Tuning a nanobody against a DP-EP family protein

The target is a DP-EP family protein from Gammaproteobacteria, or possibly one domain of it: MNATNLNQGPVIEVMITLDTNQEPKVTYLQEGEVCTGNVVVTCGEDITYRLVNSAGYAFMGAGFLTPYDNIIDSVQVSADGQELILVDEDNVQGTTKFQLIFTNTTNSLLLLSPDPQVINKDIKPPKY

The starting nanobody, numbered sequentially along its chain, is: QVQLQESGGGLVQAGGSLRLSCAASGNTISTYSMGWYRQAPGKEREFVAGISWNGRIDYADSVKGRFTISRDNAKNTVYLQMNSLKPEDTAVYYCAVSKYYSVRLDRYVDYWGQGTQVTVSS

In silico complex, binder last:
Amino acid sequence: MNATNLNQGPVIEVMITLDTNQEPKVTYLQEGEVCTGNVVVTCGEDITYRLVNSAGYAFMGAGFLTPYDNIIDSVQVSADGQELILVDEDNVQGTTKFQLIFTNTTNSLLLLSPDPQVINKDIKPPKY
Amino acid sequence: QVQLQESGGGLVQAGGSLRLSCAASGNTISTYSMGWYRQAPGKEREFVAGISWNGRIDYADSVKGRFTISRDNAKNTVYLQMNSLKPEDTAVYYCAVSKYYSVRLDRYVDYWGQGTQVTVSS
């Protein structure tokens, strides 16, 4: 088992709580601090989302507006639904938009996250 | 903590068949993705076949149509039926187990077996 992944990029914690209207609210944290959930990465870095203090929710996946732009190559979801990884295997630069998809484990309704963005930066210059 | 025990390797003539088994023991293994990698001398370890924790099956292109992966959840055992074997299939075969959806990327394999030798003679 590899405790440190050379492809490892940002780790974002995701907390789902109820607001004053009893509606789910998604909060992102990085290194203990609230953040927007948007990430900037270099090419080849994976992005890890980890559910914390979110009883009753699990990751189902991620939905992409432009899934074939090659900026994110695949999605890994852990068997317990508590981790989701956006996998980056190539040198494609750009910005892609996606939403995390959660399932409520009690009633199976799906919850969509706010629109996090991913920016891959190629360590090699783009070719024209 | 997961222990993996491969079996079923050996020497076989080209065109023959072998069935590999990998029994997993230890905590919390019944919901994991399982699969097989192989490493020939002088080559990188490569993905062969996987079955995800939700039952989806995936094969490397080089083995599609010849190899079949299956799983017996009651025994925590994954199998690789290898038919129409070629000398190019000669390798040490490794069982791979992951909590993540796919074992196709080796950086997401959590546990490796010790390997079993498969040798295909011409």

Every structure and every effect on binding described here comes from computation, not measurement.

What does K99->Y + Y100->F do in the binder's CDR3 loop? The pair is predicted to impair binding severely. In the starting design, K99 forms a salt bridge with the target's E83 and a backbone hydrogen bond with its A79. Y100 also hydrogen-bonds to E83 and lies against the target's Q76, S78 and I85. The mutant cannot be placed reliably on the target. Removing both the positive charge and the hydroxyl that meet E83 is a plausible cause, though neither swap can be blamed individually.

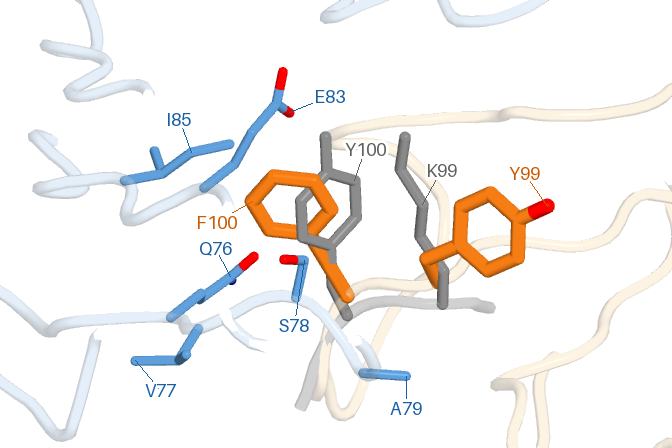
K99->Y + Y100->F beside the target's Q76, S78, A79, E83 and I85, with old side chains gray, new ones orange and target residues blue. In every panel, a dashed line is a polar contact in that particular model; some don't hold up in repeat predictions, and the text doesn't count them.

How does R107->H, farther along CDR3, fare? This mutant is a far poorer predicted binder. The arginine rests against the target's N7 and forms a salt bridge with its D46, whereas the histidine version finds no dependable binding position. Histidine is shorter and mostly uncharged at neutral pH, so it probably cannot replace that ionic link.

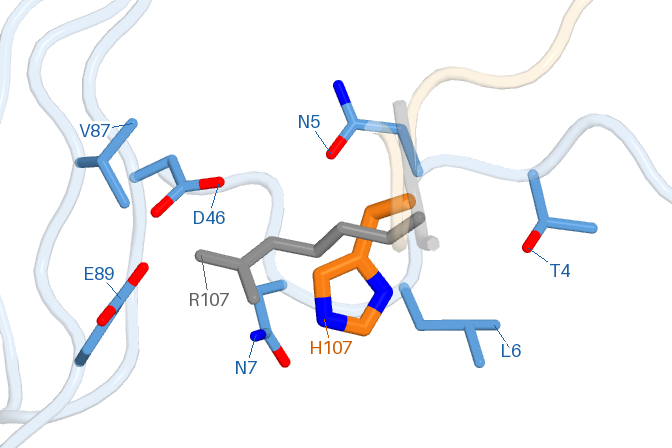
R107->H with the target's N7, D46 and E89.

What about W53->Y in CDR2? It is predicted to improve binding, and the mutant becomes the working design. Tryptophan hydrogen-bonds to the backbone of the target's V77 and covers V77, S78 and A79. Tyrosine does the same, so the contacts do not explain the gain, although they show that a smaller ring with a hydrogen-bond donor can fill this role.

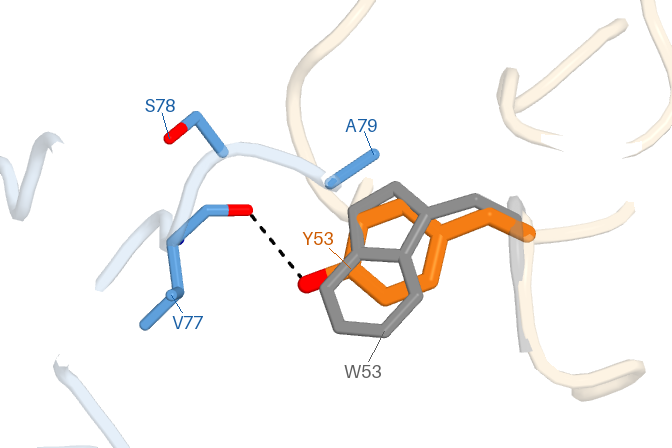
W53->Y next to the target's V77, S78 and A79.

What happens with D110->Y, near the end of CDR3? The swap is predicted to be harmful and is dropped. The aspartate has no consistent partner on the target, and the tyrosine only grazes the target's M1. The added bulk gains almost no contact, and the interface offers no clear reason for the decline.

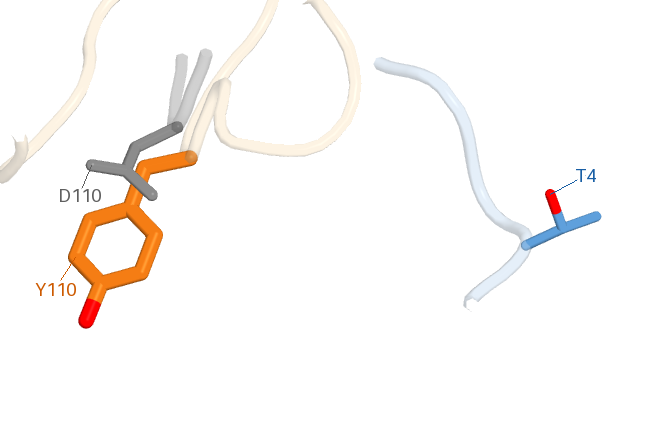
D110->Y with the target's T4.

How does the binder respond to Y100->T + S102->D + Y108->F, all in CDR3? Predicted binding falls steeply. T100 still touches the target's S78 and makes a backbone bond with A79, but it lacks the tyrosine's contacts with Q76, I85 and E83. D102 keeps the serine's backbone bond to the target's Q76 and adds a further hydrogen bond to it. F108 stays against the target's I85 and V87 and reaches Q76, but has no hydroxyl to bond with D46.

The neighbors shift too. The binder's K99 loses its links to the target's A79 and E83, while Y101 trades its hydrogen bond to Q76 for looser contact along Q76 to S78. The lost bonds to the acidic E83 and D46 may outweigh the gains, but the damage cannot be assigned to one swap.

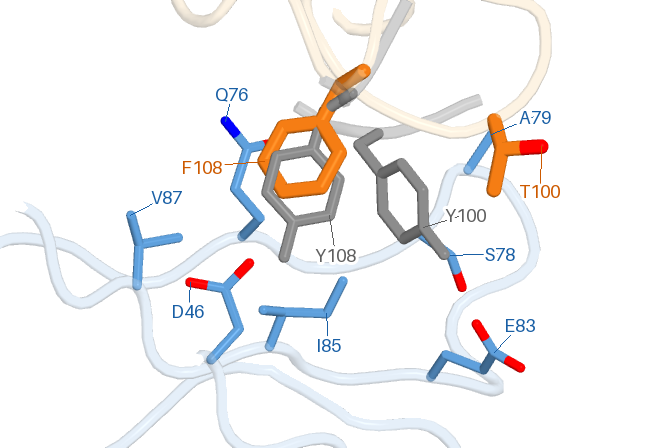
Y100->T and Y108->F among the target's D46, Q76, S78, E83, I85 and V87.

What comes of Y53->V + D110->S? Together they are predicted to be very harmful, leaving no trustworthy model of the complex. Valine has neither the reach nor the hydroxyl with which Y53 meets the target's V77 to A79. That makes it the likelier culprit, since D110 has no regular target contact, but the serine may contribute.

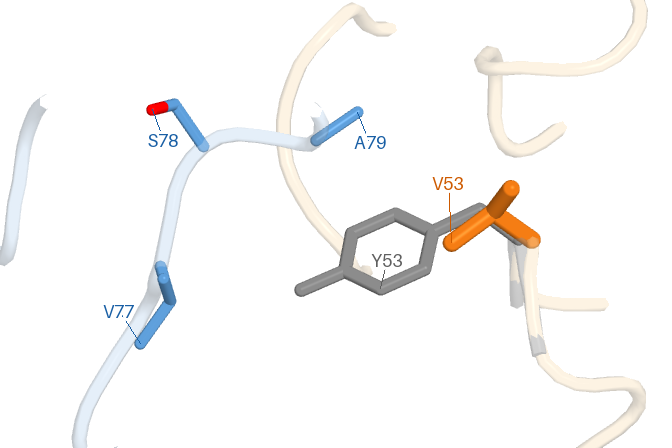
Y53->V beside the target's V77, S78 and A79.

What is the effect of Y101->E in CDR3? It yields a poorer predicted binder, so the working design keeps its tyrosine. Both residues use their main chain to hydrogen-bond with the target's Q76 and V77. Since those bonds survive, the contacts leave this loss unexplained.

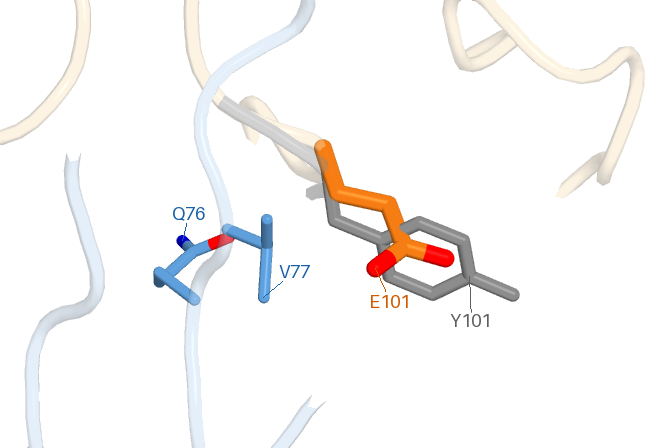
Y101->E alongside the target's Q76 and V77.

Where does Y100->L + L105->G lead? The combination is predicted to impair binding greatly, and no convincing binding position emerges. Leucine lacks the flat ring that Y100 lays over the target's Q76, S78 and I85, as well as the hydroxyl for E83. Glycine removes the side chain that L105 rests on the target's E89 and may also make CDR3 floppier. Either change could be responsible.

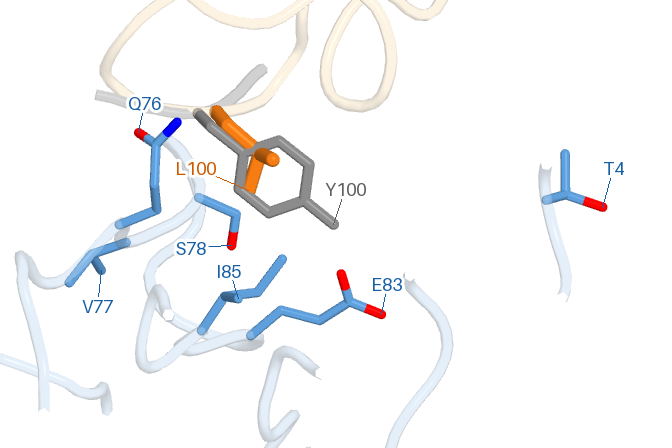
Y100->L with the target's Q76, S78, E83 and I85.

What does R107->H do now that the working design carries Y53? Again the predicted harm is large. The arginine's contact with the target's N7 and salt bridge to D46 give way to a complex that cannot be modelled with confidence. Seeing this in both backgrounds strengthens the inference that the site favors a long, positively charged side chain.

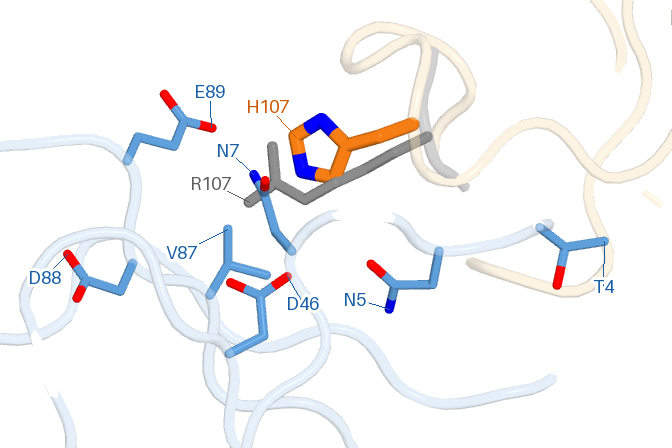
R107->H near the target's N7, D46, D88 and E89.

How about Y100->F + L105->Y + D106->P in CDR3? This mutant is a better predicted binder, and all three swaps enter the working design. F100 gives up the hydrogen bond to the target's E83, but its ring fits against Q76, V77, S78, E83 and I85. Where L105 touches only the target's E89, Y105 also spreads over Q76 and V87 and hydrogen-bonds to S74. P106 merely brushes the target's A3, in place of an aspartate with no stable contact, though proline may stiffen the loop.

Meanwhile, the binder's R107 gains a salt bridge to the target's E89, and Y101 loses its bond to Q76. Broader aromatic coverage and the added salt bridge could explain the improvement, but no single swap can claim it. F100 is evidently acceptable here, which casts suspicion on K99->Y in the first mutant.

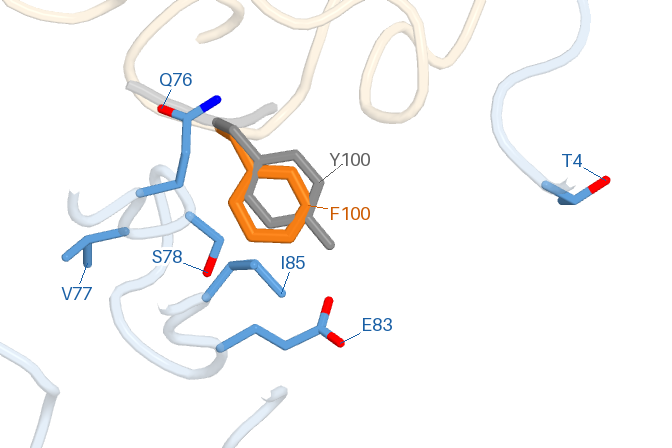
Y100->F against the target's Q76, V77, S78, E83 and I85.

What follows from Y53->W + F100->G? Predicted binding is much weaker, and the nanobody sits differently on the target. G100 makes only glancing contact with the target's R50 and E83, in place of phenylalanine's broad footprint. W53 leaves the target's V77 and A79, lying instead against S78 and I85 and hydrogen-bonding to E83. Since the starting design accommodates W53 in its usual spot, the missing ring at 100 is the more probable cause of the shift.

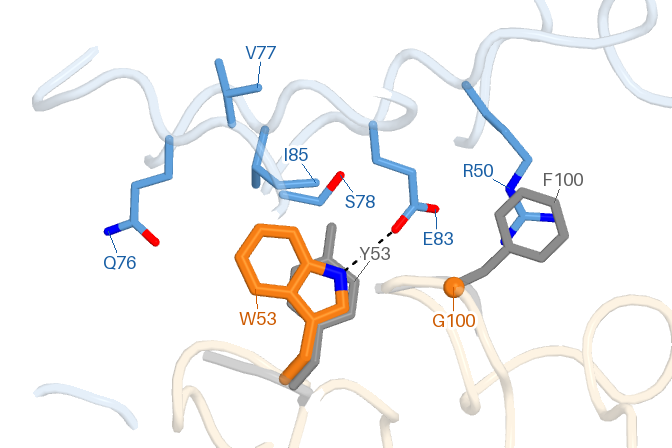
Y53->W + F100->G with the target's R50, Q76, S78, E83 and I85, the old binder superimposed on the new pose.

What does Y53->S do on its own? It is predicted to impair binding. Serine retains a hydroxyl, but loses the tyrosine's bond to the target's V77 and its cover of V77 to A79. The binder's Y32 moves against A79, and Y101 touches V77 and regains its bond to Q76, without making up the difference. The hydroxyl apparently needs a ring to carry it to the target.

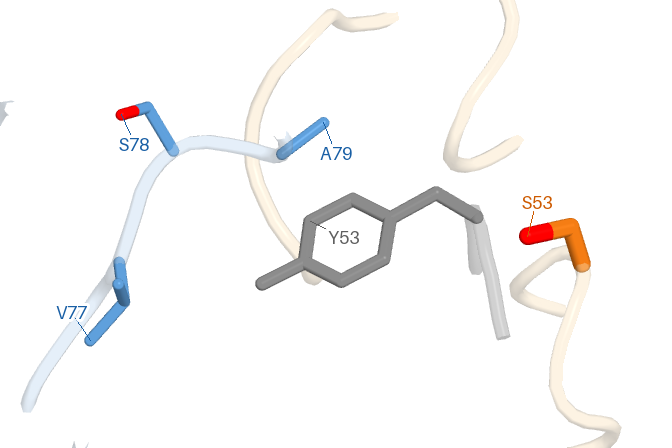
Y53->S next to the target's V77, S78 and A79.

How does Y53->F + F100->V turn out? The result is a much poorer predicted binder whose placement is uncertain. F53 keeps the ring but cannot donate a hydrogen bond to the target's V77 backbone. V100 is hydrophobic but probably too short to span the target's Q76 to I85 patch as phenylalanine does. Their separate effects are unknown.

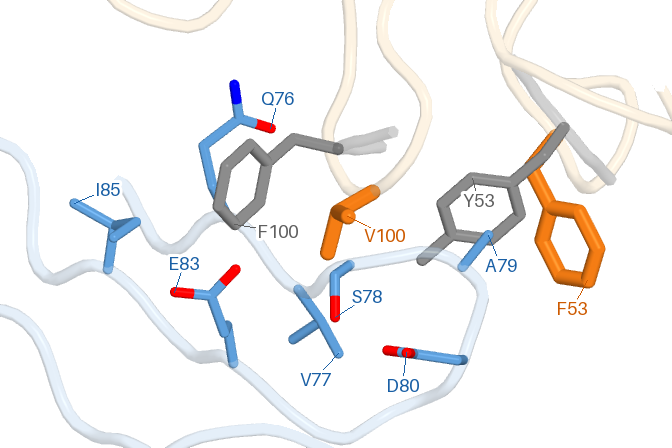
Y53->F + F100->V near the target's V77, S78, A79, E83 and I85, the mutant superimposed on the earlier design's pose.

What about Y101->E + Y111->Q in CDR3? The pair is predicted to be helpful and joins the working design. E101 preserves the backbone bond to the target's V77, and neither tyrosine nor glutamine at 111 has a lasting target contact. The visible gain is indirect, a hydrogen bond from the binder's Y53 to the backbone of the target's S78. Y101->E alone is predicted to be harmful in the earlier design, so the difference may come from Q111, the remodelled CDR3, or both.

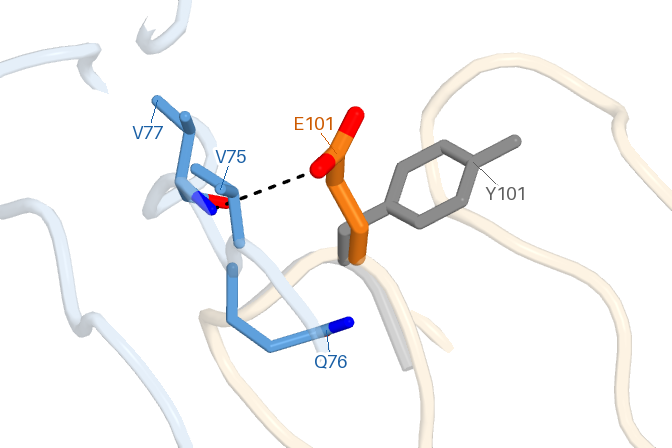
Y101->E beside the target's V75, Q76 and V77.

What happens with R107->N? The swap is predicted to impair binding and is not kept. Arginine touches the target's N7 and bridges its D46 and E89, while the short, neutral asparagine only contacts N5. The binder's Y53 also loses its bond to the target's S78. As with histidine, the missing charge and reach are the likely explanation.

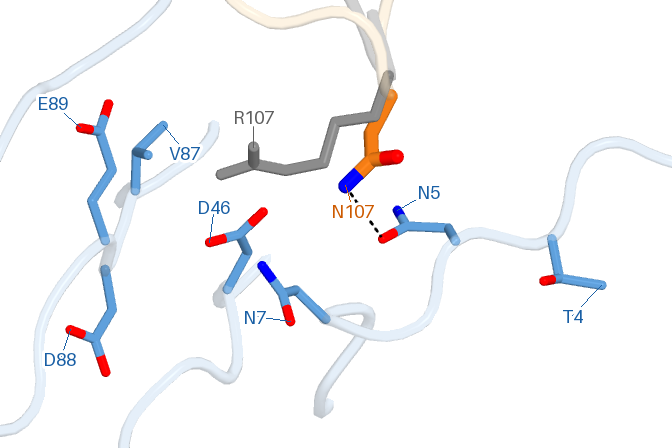
R107->N with the target's N5, N7, D46 and E89.

The best design overall carries W53->Y + Y100->F + Y101->E + L105->Y + D106->P + Y111->Q. It is a far better predicted binder than the start, with moderate confidence in its modelled interface.

Its sequence is: QVQLQESGGGLVQAGGSLRLSCAASGNTISTYSMGWYRQAPGKEREFVAGISYNGRIDYADSVKGRFTISRDNAKNTVYLQMNSLKPEDTAVYYCAVSKFESVRYPRYVDQWGQGTQVTVSS

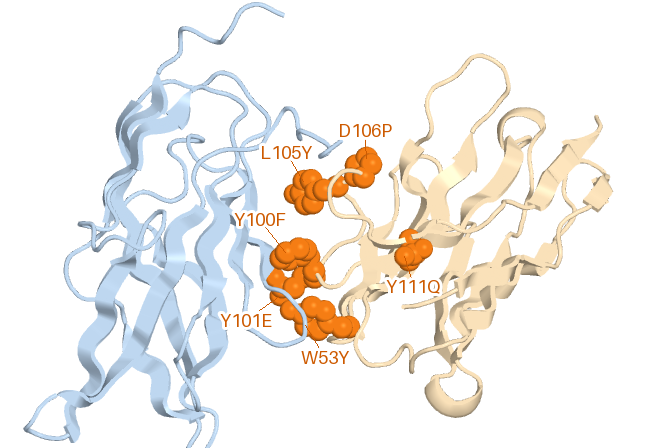
The final complex, with the target pale blue, the binder pale orange and side chains that differ from the start as orange spheres.

So what does this target want from a binder? The predictions favor aromatic cover over its strand residues, with positive charges meeting the acids around them. Binder position 53 does best as tyrosine, bonding to the backbone of the target's V77 and S78. Position 100 suits phenylalanine or tyrosine across the target's Q76, S78 and I85. The binder's Y105 reaches S74, V87 and E89 in the favored design, and its Y108 bonds to D46 and touches I85, although neither is tested alone.

The predictions also favor keeping the binder's K99 opposite the target's E83, and R107 between D46 and E89. Binder positions 101 and 102 hold the target's Q76 and V77 through main-chain bonds, and the preferred side chain at 101 depends on context. The changes to avoid are those that remove either positive charge, strip the ring from 53 or 100, or add bulk at 110.